# Designing a minibinder against a bacterial HIT domain-containing protein

The target, a bacterial HIT domain-containing protein: MRRLWAPWRLEWIKESSQGVKDCFLCDMLNDSPENERENLLLYRGEAAFLVMNRYPYTNGHLMVAPKRHLRDMMQLDAKEWAEIGLLTQVGLEALKNTISPQGFNLGWNLGRLSGAGLEDHLHQHIVPRWDGDTNFMPVVGQTRVISQDLWECYDLVKKEIDSLRIPSEPGGA

The starting binder, 78 residues long: MQIQLSIRNAEDLEARAKLLRAKLEELAEGSNDVEVYMEYIYDDDDDDDDDDDGSGLDVQINAYSDAAVRRFFEIMAR

Predicted starting complex, target first:
């Protein structure tokens, strides 16, 4: 039997007791634009947004979420799905162009079993991967990756996202 | 590039899995740039258990092109 590996499930389980009280995603959406960097917010669309995970499994761990506070992917409307897909592509492209991962895991934590701190607000994980990162091998060939901190990664990825042409509507160029 | 999804849904799991399976079969039909694997995680009759590790659906999508990723979201958006 082939087992799917979702490392973010373990991290979110640890966070459940801290995040159950508040919705961090809603809080960062309602916060002042001046706090964008402190909140690790990368892009705000019309129906969805892209943010860097403060507690990453690997460097550059991103999340895409609807602006509406929803628990279940079946509640997403077509505009939300389309924009989540668009922002996923934006995140993948920005990571490819900045930290050069060899692949990605996309994941959803659904229901009470999926995520402790953010179980009430649906989100998709984008986790960059390198060969042997279950053994943490990707950092061996690049000293810069070993020393990278969260805000350095944010600044790098944010700069790349700002340089991309992101359509305001699905299908735009 | 491989893209792996892990989806757990404890409510109405069978109905949701059926709907998702239909969409994922459409994604994979006639295509060489995507492979889809679905596995039902079943918890038979354990109503005394406070354990959160209940029934679910594991989905893995091996997407070998950016176009396959875009098609996934287009199909899900319908």

The site combines a target strand, Phe104 to Leu110, with a neighbouring helical surface that includes Met74, Trp81 and Thr88. The binder's first strand pairs with the target strand, while its two helices meet the surface alongside. All structures and binding outcomes here are computed by a predictive model, not measured.

## Trial 1

Is arginine 16 to phenylalanine bad news for binding?

Result: No, predicted binding rises, and this becomes the current lead. Arg16, in the binder's first helix, forms a salt bridge with target Asp72. Phenylalanine instead packs against target Met73, Met74 and Leu110, a greasy patch that probably rewards a ring more than a charge. The pose shifts, binder Leu5 reaches target Met73, and binder Arg8 gains a backbone hydrogen bond with Leu110.

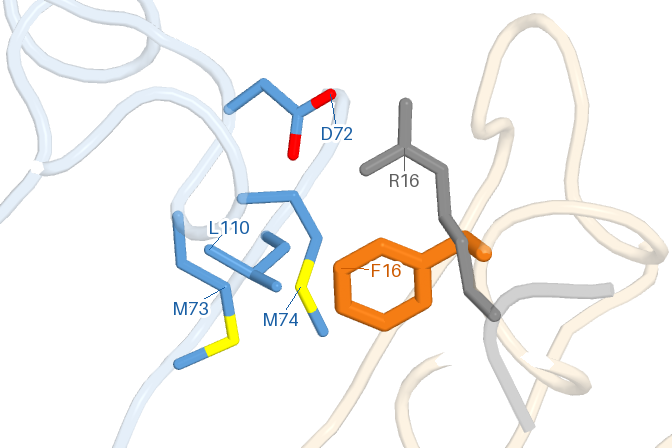
Arginine 16 to phenylalanine, old side chain gray and new orange, with target Asp72, Met73, Met74 and Leu110 in blue. Here and below, any dashes link polar atoms that lie close in one sampled model; the text goes by what most predictions agree on, which may be fewer bonds.

## Trial 2

Does glutamine 4 to asparagine give a better, worse or equivalent binder?

Result: A worse binder, by prediction. Both strand residues make backbone hydrogen bonds with target Leu106 and Trp108, so the contacts offer no explanation. Asparagine's weaker preference for strands may matter.

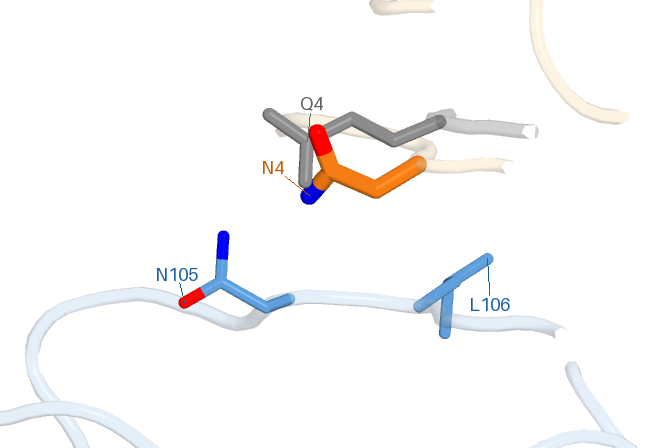
Glutamine 4 to asparagine, beside target Asn105 and Leu106.

## Trial 3

Is binding worse or better with leucine 5 to threonine?

Result: Predicted binding is far worse. From the binder's strand, Leu5 packs against target Met73 and Trp108. Threonine only grazes Met74, and the binder adopts a different pose. The smaller, polar side chain probably cannot fill this hydrophobic space.

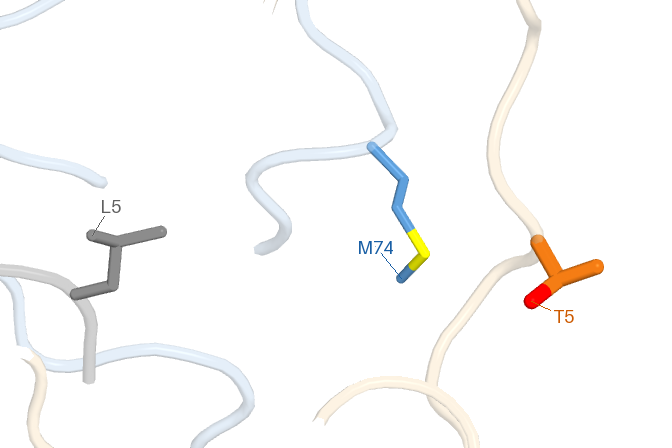
Leucine 5 to threonine near target Met74, with the old binder laid onto the new pose.

## Trial 4

Does alanine 77 to methionine spell trouble?

Result: Yes, predicted binding suffers badly. Ala77, in the binder's second helix, rests against target Trp81. With methionine the model finds no reliable pose, suggesting too little room for a long side chain.

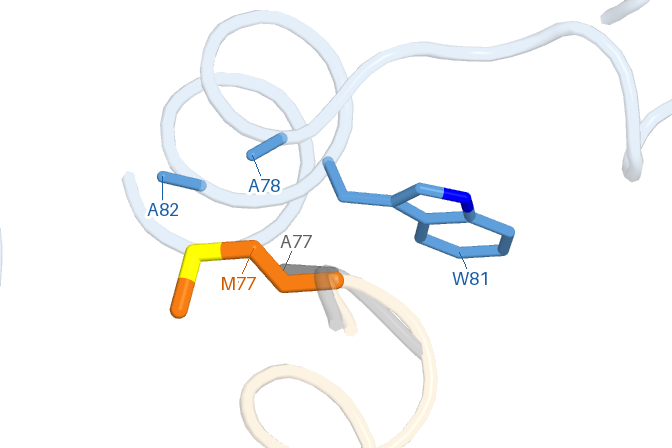
Alanine 77 to methionine, laid onto the earlier pose beside target Ala78, Trp81 and Ala82.

## Trial 5

How does phenylalanine 73 to leucine rate: better, worse or equivalent?

Result: A far worse binder in the model. From the second helix, Phe73 contacts target Trp81, Gly85, Thr88, Leu106 and Gln124. Leucine leaves the binder's placement uncertain. Although hydrophobic, it probably lacks the reach and flat face this pocket needs.

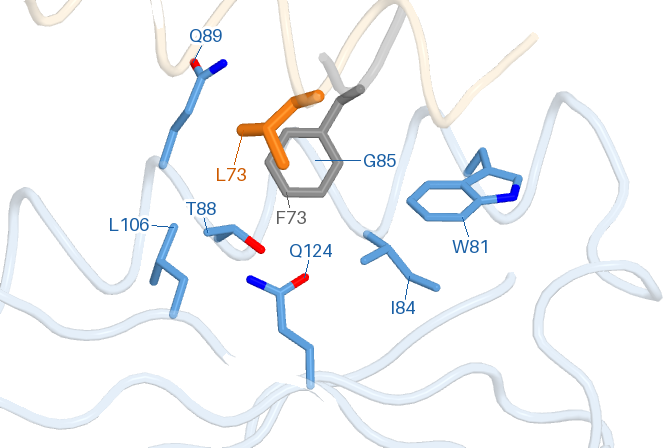
Phenylalanine 73 to leucine, among target Trp81, Gly85, Thr88, Leu106 and Gln124.

## Trial 6

Is binding worse or better with valine 69 to alanine?

Result: Worse, the model predicts. Val69, in the second helix, only brushes target Leu106, and alanine makes no lasting contact. Valine may also support the binder's own packing.

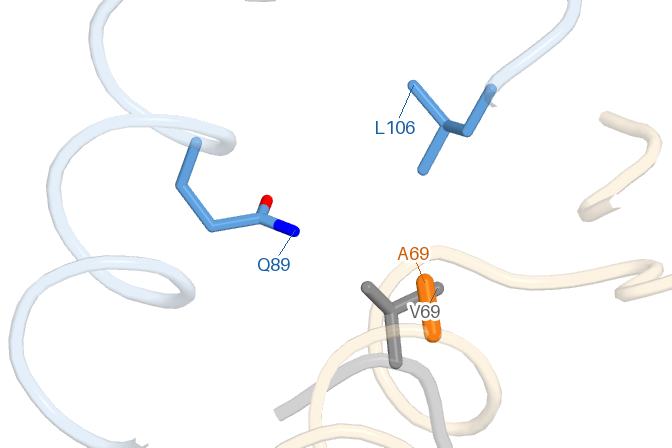
Valine 69 to alanine, near target Gln89 and Leu106.

## Trial 7

Is phenylalanine 73 to tyrosine bad news?

Result: No, computed binding improves, giving a new lead. The ring keeps target Trp81, Gly85, Thr88 and Gln124, trades Leu106 for Ile84, and adds a hydrogen bond to Gln124. The likely benefit is a hydroxyl that finds a polar partner while the aromatic packing survives.

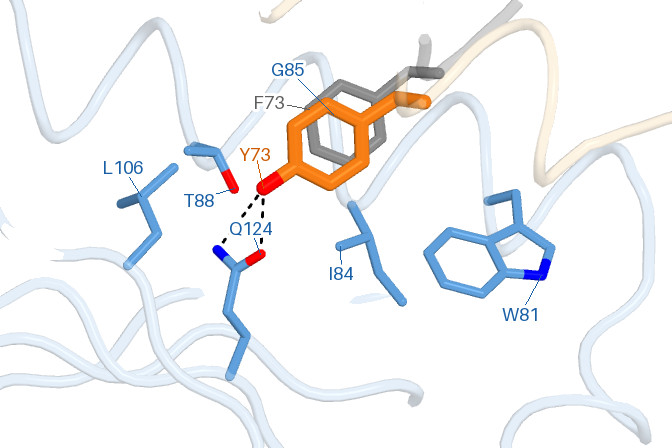
Phenylalanine 73 to tyrosine, among target Trp81, Ile84, Thr88, Leu106 and Gln124.

## Trial 8

Does tyrosine 73 to asparagine make a better, worse or equivalent binder?

Result: A far worse one, as modelled. No dependable pose replaces tyrosine's packing and its bond to target Gln124. Asparagine can form hydrogen bonds but, like leucine, has no ring to fill the pocket, which probably explains both losses.

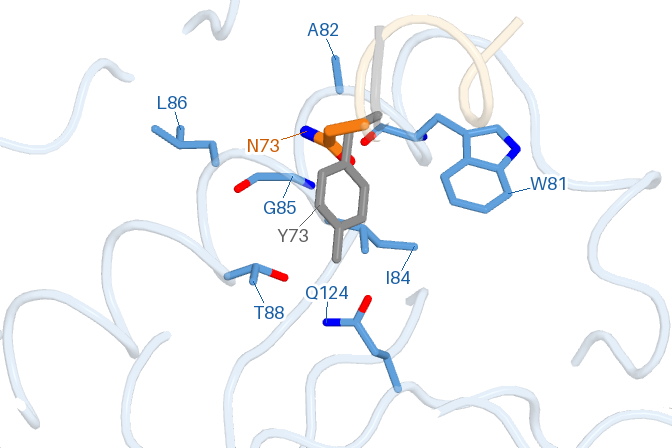
Tyrosine 73 to asparagine, laid onto the earlier pose near target Trp81, Thr88 and Gln124.

## Trial 9

Is binding worse or better with arginine 8 to isoleucine?

Result: Far worse, according to the prediction. This strand position keeps its backbone hydrogen bond with target Leu110, but the pose shifts and binder Tyr73 loses target Ile84. These modest changes do not account for so large a drop.

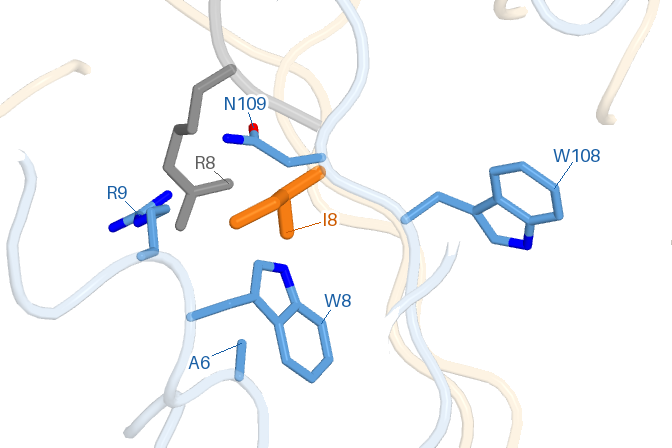
Arginine 8 to isoleucine near target Trp8, Arg9 and Trp108, with the old binder laid onto the new pose.

## Trial 10

Does glutamate 11 to tyrosine hurt binding?

Result: Yes, predicted binding falls. Glu11, in a binder loop, skims target Arg112, whereas tyrosine packs against Leu113. The pose shifts: binder Asp66 gains a salt bridge with target Lys96, but binder Met76 loses its packing on target Met73 and its backbone hydrogen bond to Trp81. The losses may outweigh the gains.

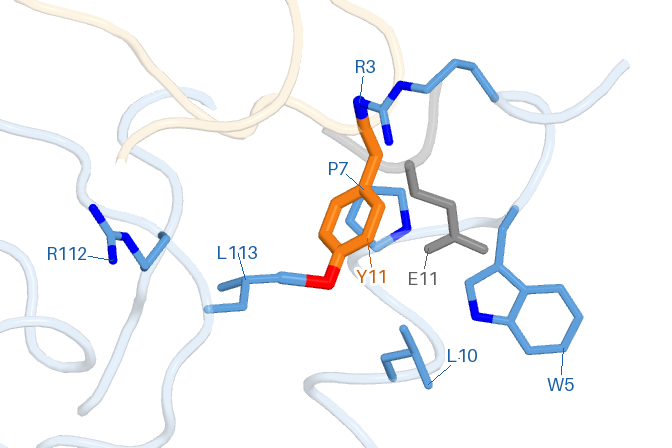
Glutamate 11 to tyrosine, near target Trp5, Arg112 and Leu113.

## Trial 11

How does methionine 76 to lysine rate: better, worse or equivalent?

Result: A far worse predicted binder. Met76, in the second helix, packs against target Met73 and Trp81, and its backbone hydrogen-bonds to Trp81. Lysine yields no trustworthy pose, plausibly because burying a charge against these nonpolar residues is costly.

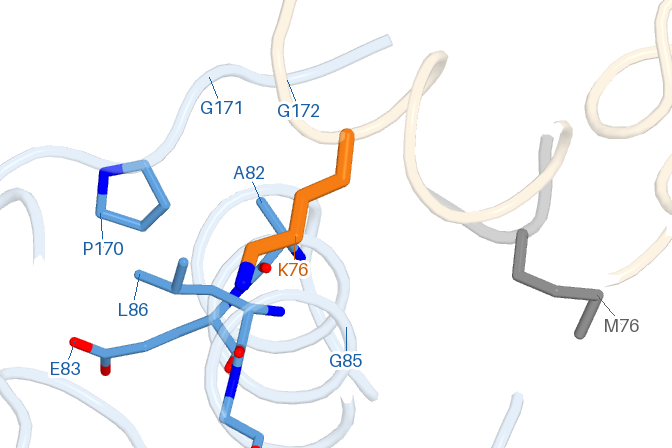
Methionine 76 to lysine, laid onto the earlier pose with target Ala82, Glu83, Gly85 and Leu86.

## Trial 12

Is binding worse or better with methionine 76 to leucine?

Result: Worse in the model. Leucine still packs against target Trp81 but loses the hydrogen bond and the Met73 contact, while binder Tyr73 loses target Ile84. Staying nonpolar seems to limit the damage, but methionine's flexible, unbranched chain may fit better.

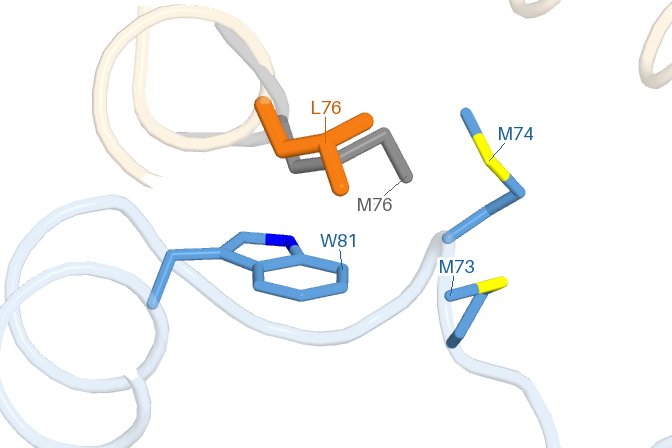
Methionine 76 to leucine, beside target Met73, Met74 and Trp81.

## Trial 13

Is methionine 1 to serine bad news?

Result: Yes, modelled binding suffers. Met1 begins the binder's strand and covers target Leu92, Phe104 and Leu106. Serine makes only glancing contact with Phe104, probably leaving that hydrophobic patch exposed. The salt bridge gained between binder Asp66 and target Lys96 does not compensate.

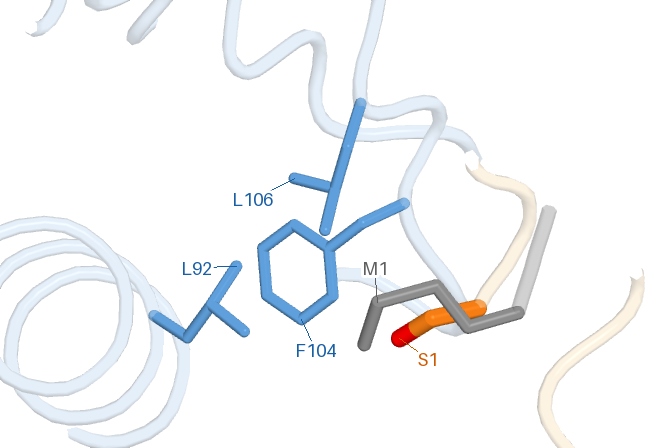
Methionine 1 to serine, beside target Leu92, Phe104 and Leu106.

## Trial 14

Does leucine 5 to phenylalanine give a better, worse or equivalent binder?

Result: A worse binder is predicted. In the current lead, Leu5 touches target Met73, Trp108 and Leu110. Phenylalanine keeps only the first two, the pose shifts, and binder Met76 loses target Met73. The ring may be too bulky here.

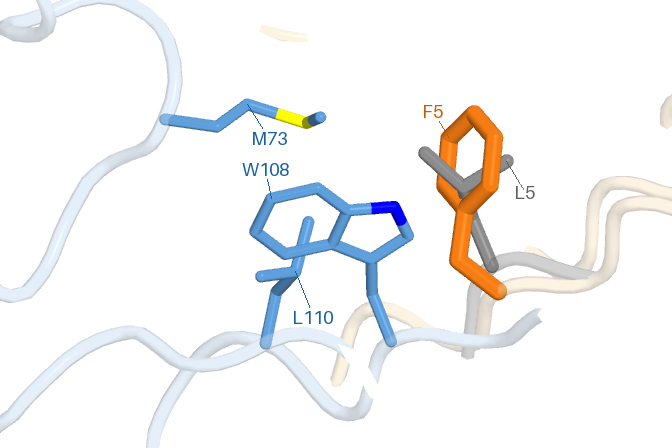
Leucine 5 to phenylalanine, against target Met73, Trp108 and Leu110.

## Trial 15

Is binding worse or better with leucine 5 to isoleucine?

Result: Better by prediction, and this becomes the current lead. Like phenylalanine, isoleucine keeps target Met73 and Trp108 but not Leu110. Binder Met76 again loses target Met73, and binder Gln2 loses a hydrogen bond to target Asn105, so contacts do not explain the gain. Isoleucine may help by combining leucine's size and greasiness with a strand-favoring branched shape.

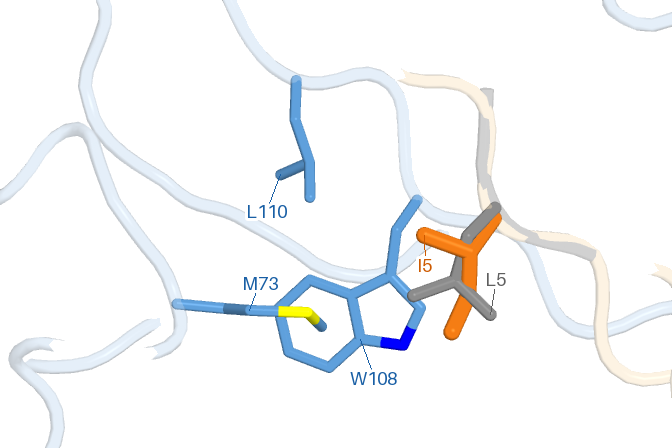
Leucine 5 to isoleucine, against target Met73, Trp108 and Leu110.

## Trial 16

Does asparagine 9 to tyrosine spell trouble?

Result: Yes, predicted binding drops sharply. Binder Asn9, in the loop after the strand, packs against target Arg112 and hydrogen-bonds to its backbone. Tyrosine instead bonds to target Asp72 and packs against Asp72 and Leu110. The pose shifts, separating binder Arg8 from target Arg112 and binder Leu20 from target Met74. Binder Gln2 and Asp66 gain contacts, but releasing the Arg112 loop probably costs more.

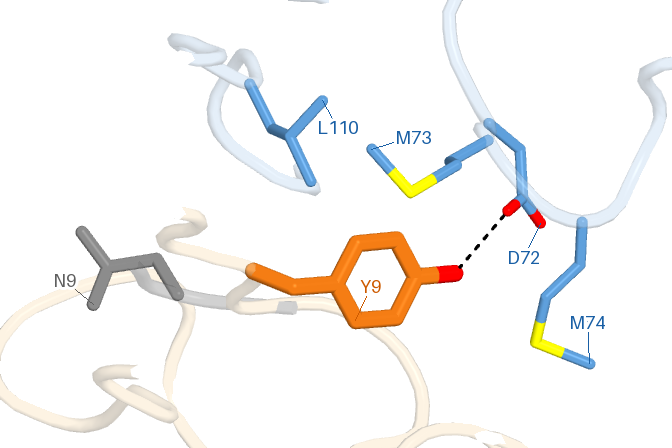
Asparagine 9 to tyrosine near target Asp72, Met74 and Leu110, with the old binder laid onto the new pose.

## Trial 17

How does aspartate 66 to leucine rate: better, worse or equivalent?

Result: A worse binder, as computed. Asp66, in the second helix, has no persistent target contact in the current lead, and leucine merely grazes target Gln89, Leu92 and Lys96. As the pose shifts, binder Gln2 gains hydrogen bonds with target Phe104 and Asn105, but binder Met1 loses Leu106 and Arg8 loses its backbone bonds with Leu110 and Arg112. That loosened strand pairing may explain the decline.

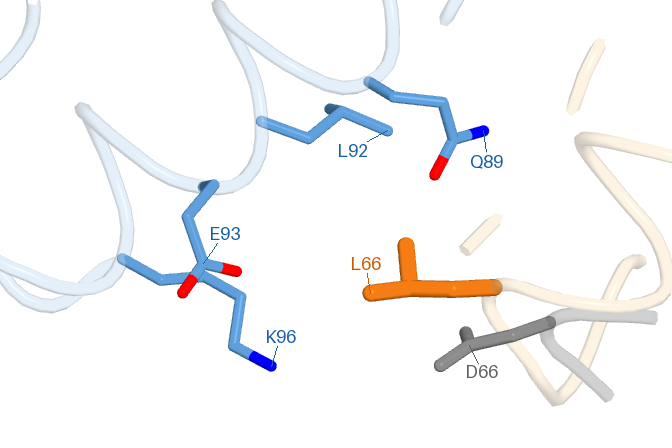
Aspartate 66 to leucine, near target Gln89, Leu92, Glu93 and Lys96.

## The final design

The best design carries three replacements: arginine 16 to phenylalanine, phenylalanine 73 to tyrosine, and leucine 5 to isoleucine. Its interface is modelled with confidence, and its predicted binding is far better than the starting binder's.

Its sequence: MQIQISIRNAEDLEAFAKLLRAKLEELAEGSNDVEVYMEYIYDDDDDDDDDDDGSGLDVQINAYSDAAVRRFYEIMAR

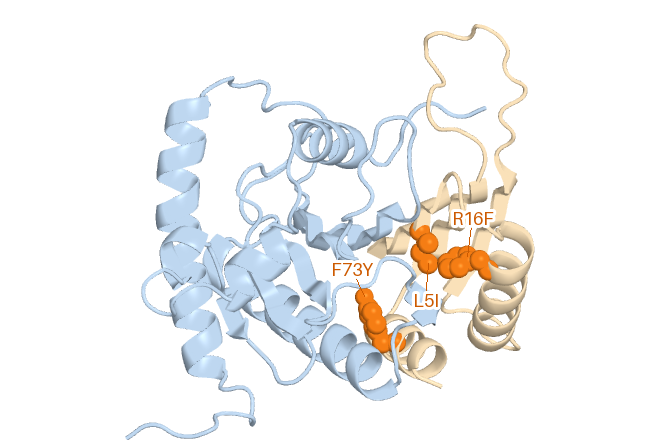
The final complex, target pale blue and binder pale orange, with side chains that differ from the start as orange spheres.

## What this target wants

The predictions favor a binder strand whose backbone pairs with target Leu106, Trp108, Leu110 and Arg112. Along it, they prefer a long nonpolar side chain at position 1 and a medium-sized one, ideally isoleucine, at 5. Gln4, Arg8 and the loop's Asn9 each outperform the one alternative tried.

On the binder's helices, they favor phenylalanine at 16 against target Met73, Met74 and Leu110, and an aromatic ring at 73, best as tyrosine bonded to target Gln124. Binder Met76 and the small Ala77 suit target Trp81, and Val69 is worth keeping.

They disfavor losing the ring at 73, a charge at 76, bulk at 77, small polar residues at 1 or 5, and a ring at 5. Tyrosine at 9 or 11 and leucine at 66 are also best avoided: each makes new contacts but shifts the pose and gives up existing ones.